Mutations in an antibody Fv against a Veillonella DUF1934 protein

A tyrosine, set in a strand between a valine and a glutamate, marked the site on the target, a DUF1934 domain-containing protein from Veillonella, possibly represented by just one domain. All structures and binding changes here were computed, and none was measured.

Target: MEQIKRKDETLYIGSDWSRVYEIKGMDLKDATAICKFRDTNDTLLIEAECTIQDNRIYLTVKSALSLKIPRGVKQGKYDIFLIGNTYTYKIMMGSITFIPDVSMH

Starting Fv: VH: QVQLQQSGAELSKPGASVKMSCKASGYTFTGFDMHWIKQRPGQGLEWIGYIRPYDGNTEYNQNFKDKATLTADKSSSTAYMELSSLTSEDSAVYYCARDDNAFDYWGQGTTLTVSS VL: DIQLTQSPSSLAVSAGDNVTMSCKSSQSLSSFFKVKDLGAWYQQKPGQSPKLLIYWNEIRFSGVPDRFTGSGSGTDFTLTISRVQVEDLAIYYCHQDDDRHTFGGGTKLEIK

H: and L: denote the binder's heavy and light chains, numbered sequentially, and unprefixed residues belong to the target. Each mutant was compared with the parent sequence, the best design up to that point.

L:p.Phe33Leu + L:p.Asp98Asn was computed to be highly unfavorable, and the mutant could not be placed reliably. In CDR-L1, L:Phe33 had rested against Met26, Tyr89 and Ile91, while L:Asp98 in CDR-L3 had formed a salt bridge with Lys5. Losing the ring, the charge or both may have been responsible.

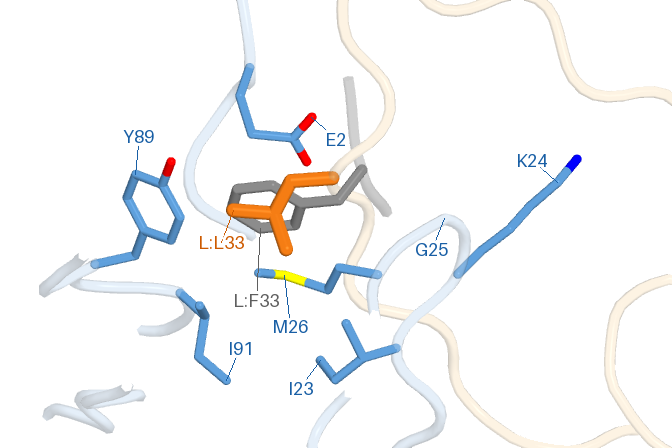
L:p.Phe33Leu near Met26, Tyr89 and Ile91, with the old side chain gray, the new one orange and target residues blue. The close-ups each come from a single predicted structure, whose polar contacts are dashed; a bond that most other predictions lack is treated as absent in the text.

L:p.Lys36Arg left predicted binding unchanged. Both residues hydrogen-bonded to Glu22 backbone to backbone, a link that needs no particular basic side chain.

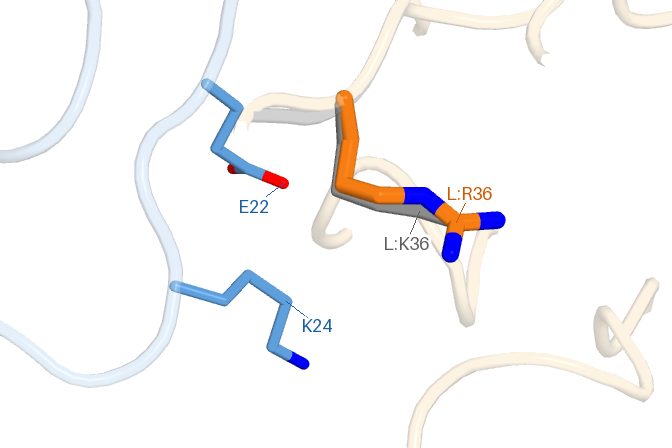
L:p.Lys36Arg beside Glu22 and Lys24.

With H:p.Gly31Lys + L:p.Lys36Pro, predicted binding was far weaker, and no dependable pose emerged. H:Gly31 in CDR-H1 had only grazed Tyr12. Proline lacks an amide hydrogen and could have disrupted the backbone pairing with Glu22, although it was not tested alone.

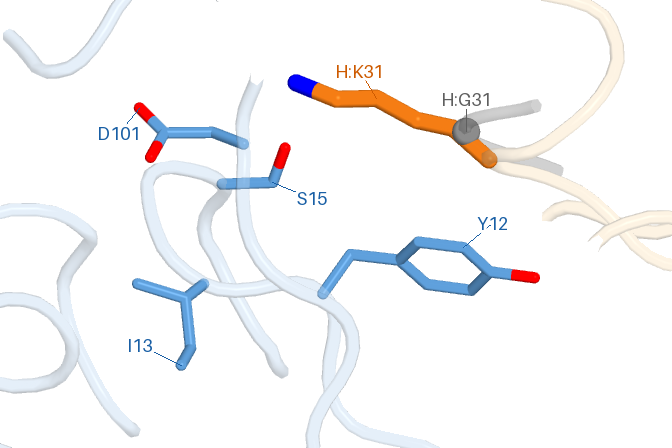
H:p.Gly31Lys near Tyr12, Ile13, Ser15 and Asp101.

H:p.Gly31Met + L:p.Val35Asp gave a predicted loss. L:Val35 had nestled among Lys5, Tyr21, Ile23, Ile91 and Met92, whereas the aspartate held no stable contact. The Fv adopted another pose, with H:Met31 against Lys68, Ile69 and Pro70 and backbone-bonded to Arg71. The largely hydrophobic patch probably disfavored a buried charge.

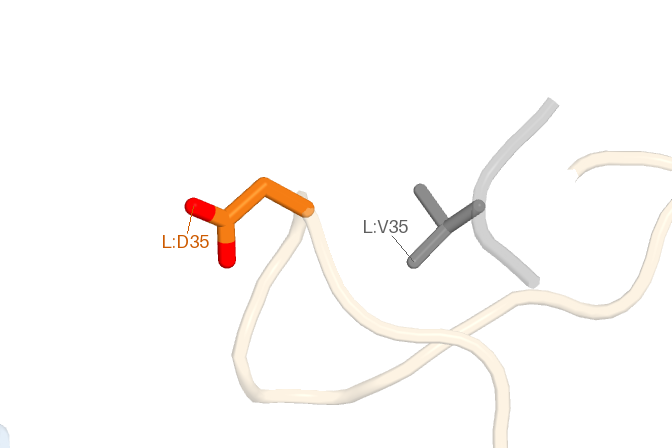
L:p.Val35Asp, with the old binder overlaid on the new pose and no target residue close enough to draw.

H:p.Arg52Thr + L:p.Val35Tyr produced a large predicted loss and no trustworthy pose. H:Arg52 in CDR-H2 had hydrogen-bonded to Thr10 and lain across Thr97 and Ile99. Threonine may have been too short there, or tyrosine too bulky for the valine's niche.

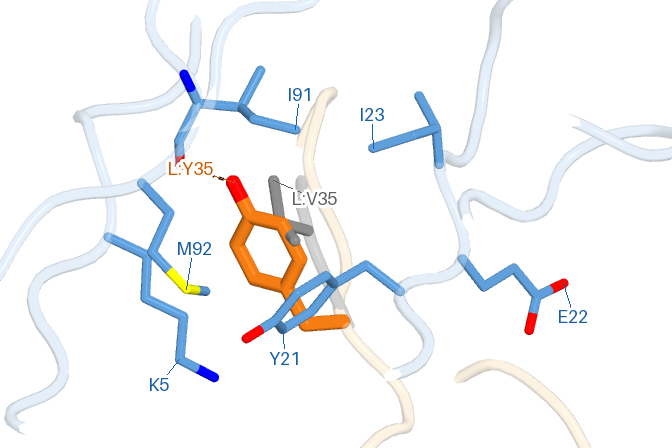
L:p.Val35Tyr among Lys5, Tyr21, Ile23, Ile91 and Met92.

H:p.Gly31Arg + L:p.Asp37Ser was computed to be favorable. Where glycine had offered little, arginine lay against Tyr12 and Asp101 and hydrogen-bonded to Ser15 and the backbones of Ile13 and Pro100. In CDR-L1, serine traded salt bridges with Lys5 and Lys7, and contact with Tyr21, for a hydrogen bond to Lys7. Arginine's reach and multiple donors plausibly helped, though neither mutation was isolated. Both entered the parent sequence.

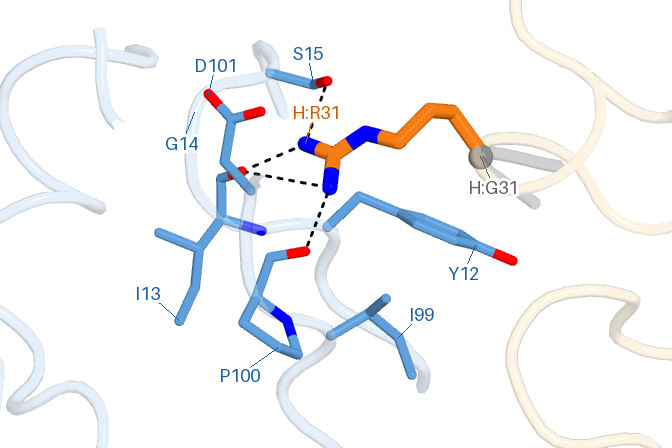
H:p.Gly31Arg among Tyr12, Ile13, Ser15, Pro100 and Asp101.

Predicted binding was weaker with H:p.Arg31His + H:p.Asn101Thr. Histidine only brushed Tyr12 and Asp101. In CDR-H3, threonine lost the asparagine's hydrogen bonds to Arg19 and the Ser18 backbone. Either loss of polar contact could have mattered.

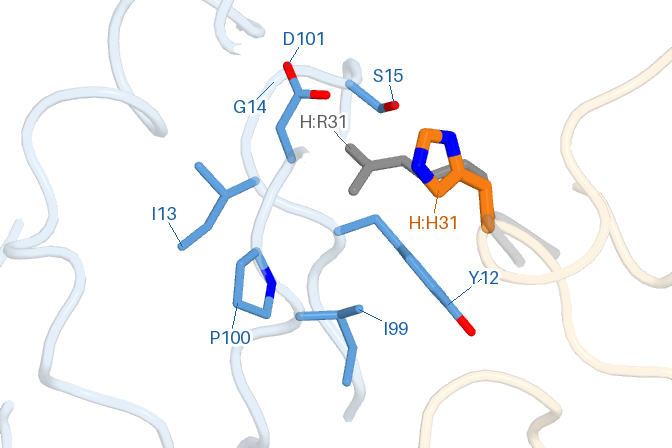
H:p.Arg31His near Tyr12, Ser15 and Asp101.

H:p.Asp33Glu + L:p.Phe32Gln brought a predicted gain. The longer acid in CDR-H1 moved its hydrogen bond from Tyr12 to Thr10. L:Phe32 had leaned on Gln3, while glutamine scarcely met Glu2. A polar residue may have suited that edge of the site, but the contacts did not settle which mutation helped. Both were carried forward.

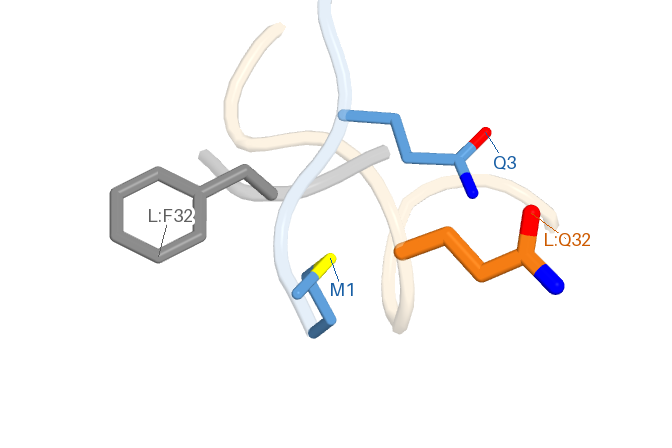
L:p.Phe32Gln near Met1 and Gln3, with the old binder overlaid on the new pose.

L:p.Lys34Gln + L:p.Lys36Arg was computed to be neutral. The backbone bonds to Lys24 and Glu22 persisted, and L:Ser37 regained its bond to Lys7. This stretch of CDR-L1 seemed to hold the target strand mainly through its main chain. The parent sequence stayed.

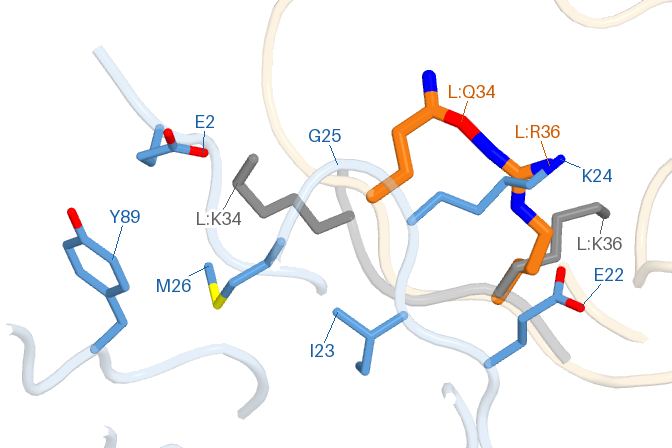
L:p.Lys34Gln + L:p.Lys36Arg along Glu22, Ile23 and Lys24.

L:p.Gln32Pro + L:p.Lys34Gln likewise made little predicted difference. Position L:32 shifted its faint contact from Glu2 to Lys24 and Gly25, and L:Gln34 kept the backbone bond to Lys24. New contacts, including a salt bridge from L:Asp97 to Lys7, brought no net benefit. Proline was perhaps tolerated because it lay outside the paired stretch.

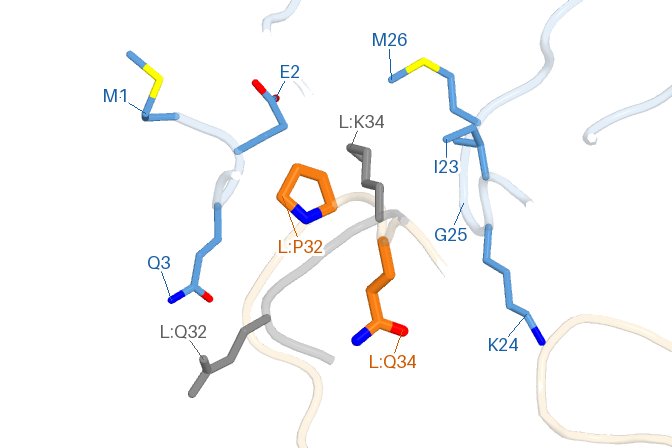
L:p.Gln32Pro + L:p.Lys34Gln near Glu2, Lys24 and Gly25.

For L:p.Phe33Tyr, predicted binding was about the same. In this parent sequence the phenylalanine merely skimmed Glu2, while tyrosine lay along Gln3, Ile4 and Lys5. The ring's changing partners suggested a mobile loop tip, where extra contact counted for little.

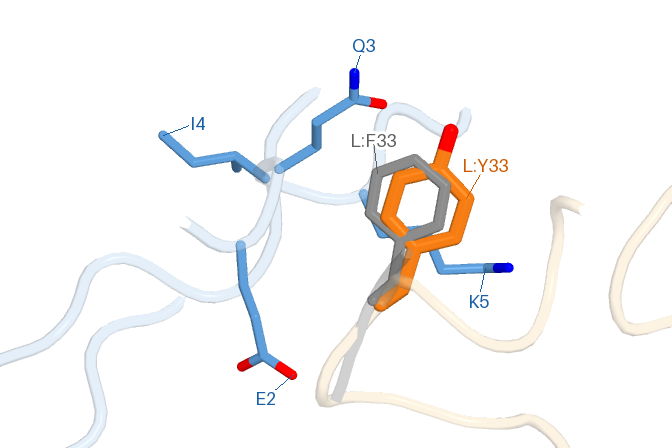
L:p.Phe33Tyr beside Glu2, Gln3, Ile4 and Lys5.

H:p.Arg52Lys + L:p.Phe33Arg was computed to be strongly unfavorable, leaving the pose uncertain. H:Arg52 had bonded to Thr10 and rested on Thr97, and lysine kept its charge without the flat guanidinium group. L:Phe33 had only light contact with Glu2, but its replacement removed an aromatic ring and added a charge. Either could have caused the loss.

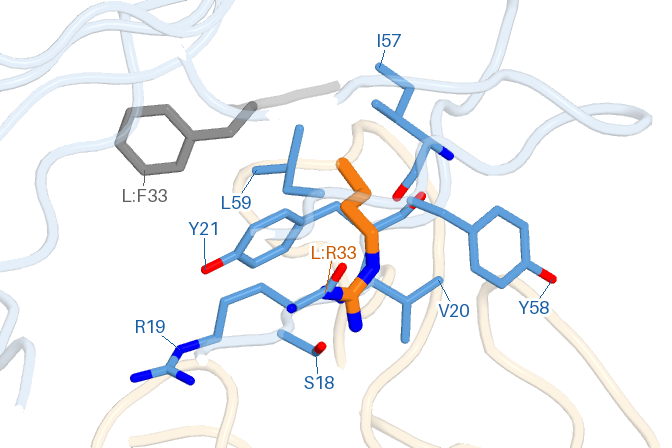
L:p.Phe33Arg, with the mutant overlaid on the earlier design's pose and Ser18 to Tyr21 and Ile57 to Leu59 drawn.

L:p.Lys36Arg, tested alone in this parent sequence, again gave no predicted change. The backbone bond to Glu22 was the same with either residue.

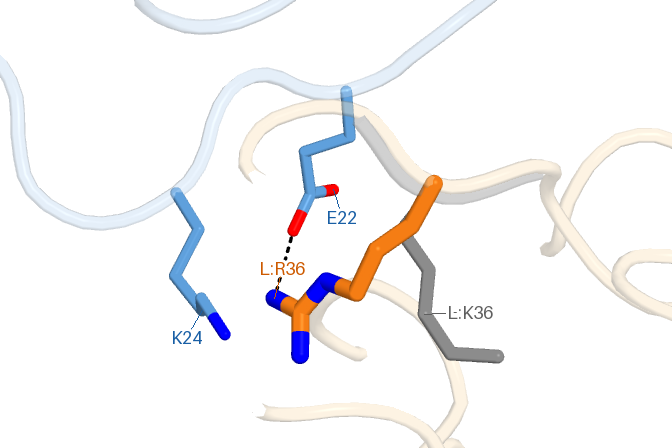
L:p.Lys36Arg next to Glu22 and Lys24.

Predicted binding was stronger with L:p.Leu29Ser, which joined the parent sequence. The leucine had no steady partner on the target, and serine only just reached Lys24, so direct contacts did not explain the gain. A small polar residue may have let CDR-L1 settle differently.

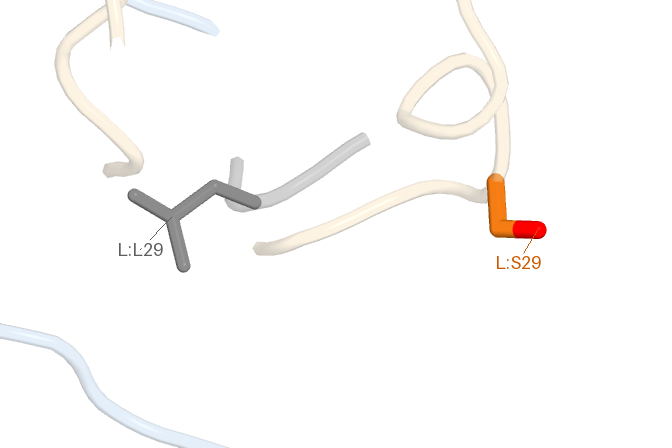
L:p.Leu29Ser, with the old binder overlaid on the new pose and no target residue within drawing range.

H:p.Asp55Tyr + L:p.Asn57Asp led to a large predicted loss. In CDR-H2, tyrosine replaced a glancing contact with Thr97 by packing against Lys74, Thr97 and Ile99, but H:Arg52 lost Thr97 and H:Glu33 lost Thr10. In CDR-L2, aspartate turned a faint contact with Arg56 into a salt bridge, yet sat close to Glu22. Displaced neighbors and charge repulsion may have outweighed the additions.

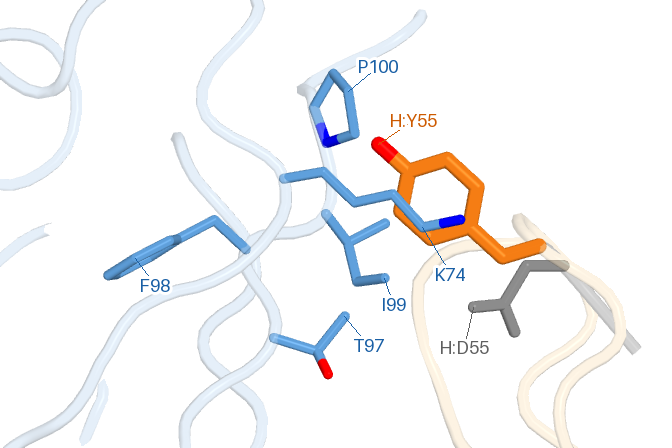
H:p.Asp55Tyr near Lys74, Thr97 and Ile99.

H:p.Arg31Asn + L:p.Lys36Arg was computed to be roughly neutral. Asparagine gave up the arginine's hydrogen bonds and only grazed Tyr12 and Ser15. L:Arg36 kept its backbone bond and added a salt bridge to Glu22, though it approached the like-charged Lys24. Other hydrogen bonds came and went. Either H:Arg31 mattered less than its contacts implied, or the light chain compensated.

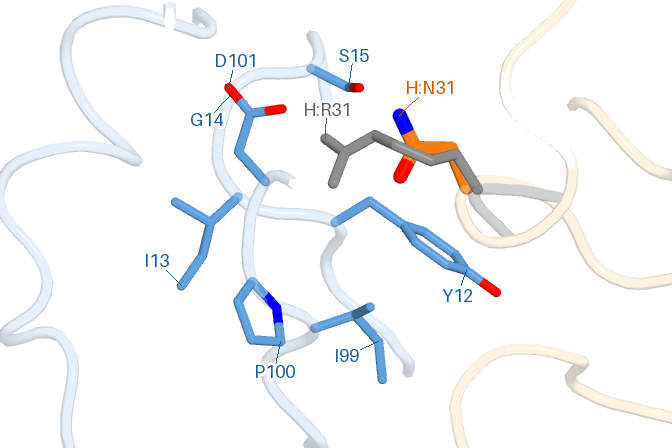
H:p.Arg31Asn near Tyr12, Ser15 and Pro100.

H:p.Arg31Asn + L:p.Gln32Phe resulted in weaker predicted binding. Asparagine again made only slight contact. Phenylalanine pressed against Met1, Glu2 and Tyr89, where glutamine had brushed Met1, Gln3 and Lys24, and L:Asp97 lost its backbone bond to Lys7. Comparison with the preceding mutant hinted that the ring was unhelpful, though the absence of L:Arg36 could also have mattered.

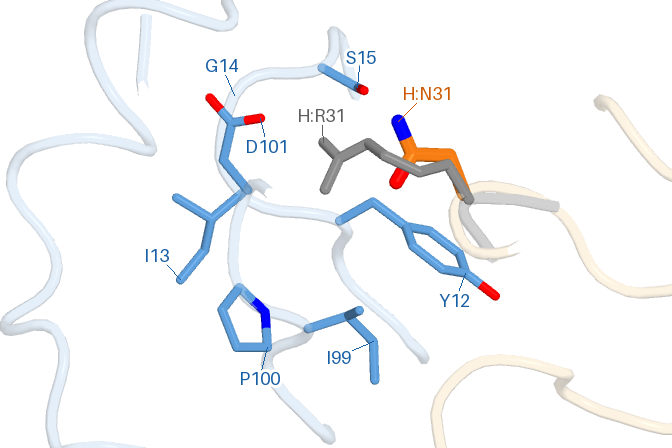
H:p.Arg31Asn beside Tyr12, Ser15 and Asp101.

The best design carried H:p.Gly31Arg + H:p.Asp33Glu + L:p.Leu29Ser + L:p.Phe32Gln + L:p.Asp37Ser. Its predicted binding was far stronger than at the start, and its interface was modelled with confidence.

Final Fv: VH: QVQLQQSGAELSKPGASVKMSCKASGYTFTRFEMHWIKQRPGQGLEWIGYIRPYDGNTEYNQNFKDKATLTADKSSSTAYMELSSLTSEDSAVYYCARDDNAFDYWGQGTTLTVSS VL: DIQLTQSPSSLAVSAGDNVTMSCKSSQSSSSQFKVKSLGAWYQQKPGQSPKLLIYWNEIRFSGVPDRFTGSGSGTDFTLTISRVQVEDLAIYYCHQDDDRHTFGGGTKLEIK

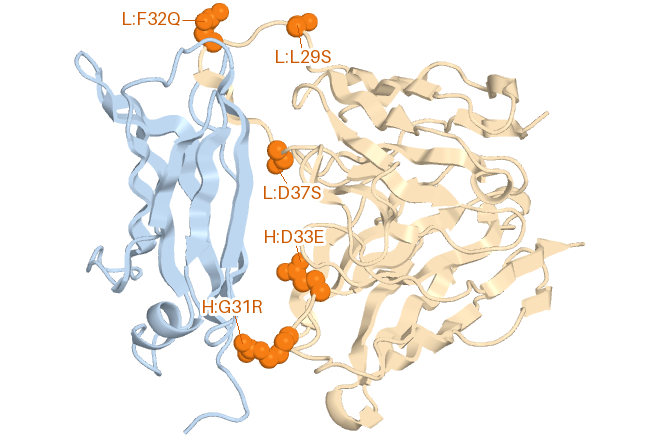
The final complex, with the target pale blue, the binder pale orange and side chains that differ from the start as orange spheres.

Overall, the predictions favored a CDR-L1 that paired with the backbones of Glu22 and Lys24 through L:36 and L:34, where long polar or basic side chains were tolerated. They favored a compact hydrophobic residue at L:35 against Tyr21, Ile23 and Ile91, an aromatic at L:33, and small or polar residues at L:29 and L:32. On the heavy chain, they favored arginine at H:52 and glutamate at H:33 around Thr10, a long hydrogen-bond donor at H:31, though less decisively, and asparagine at H:101 by Ser18. The modelled interface also rested on untested residues: H:Tyr54 on Ile99 and Pro100, L:Leu38 and L:Trp56 on Val20, and L:Glu58 paired with Arg56.

The predictions argued against proline at L:36, charge or bulk at L:35, a bulky residue at H:55, an acid at L:57 near Glu22, and removing L:Asp98 from Lys5. Each of these warnings came from a double mutant and so remained an inference.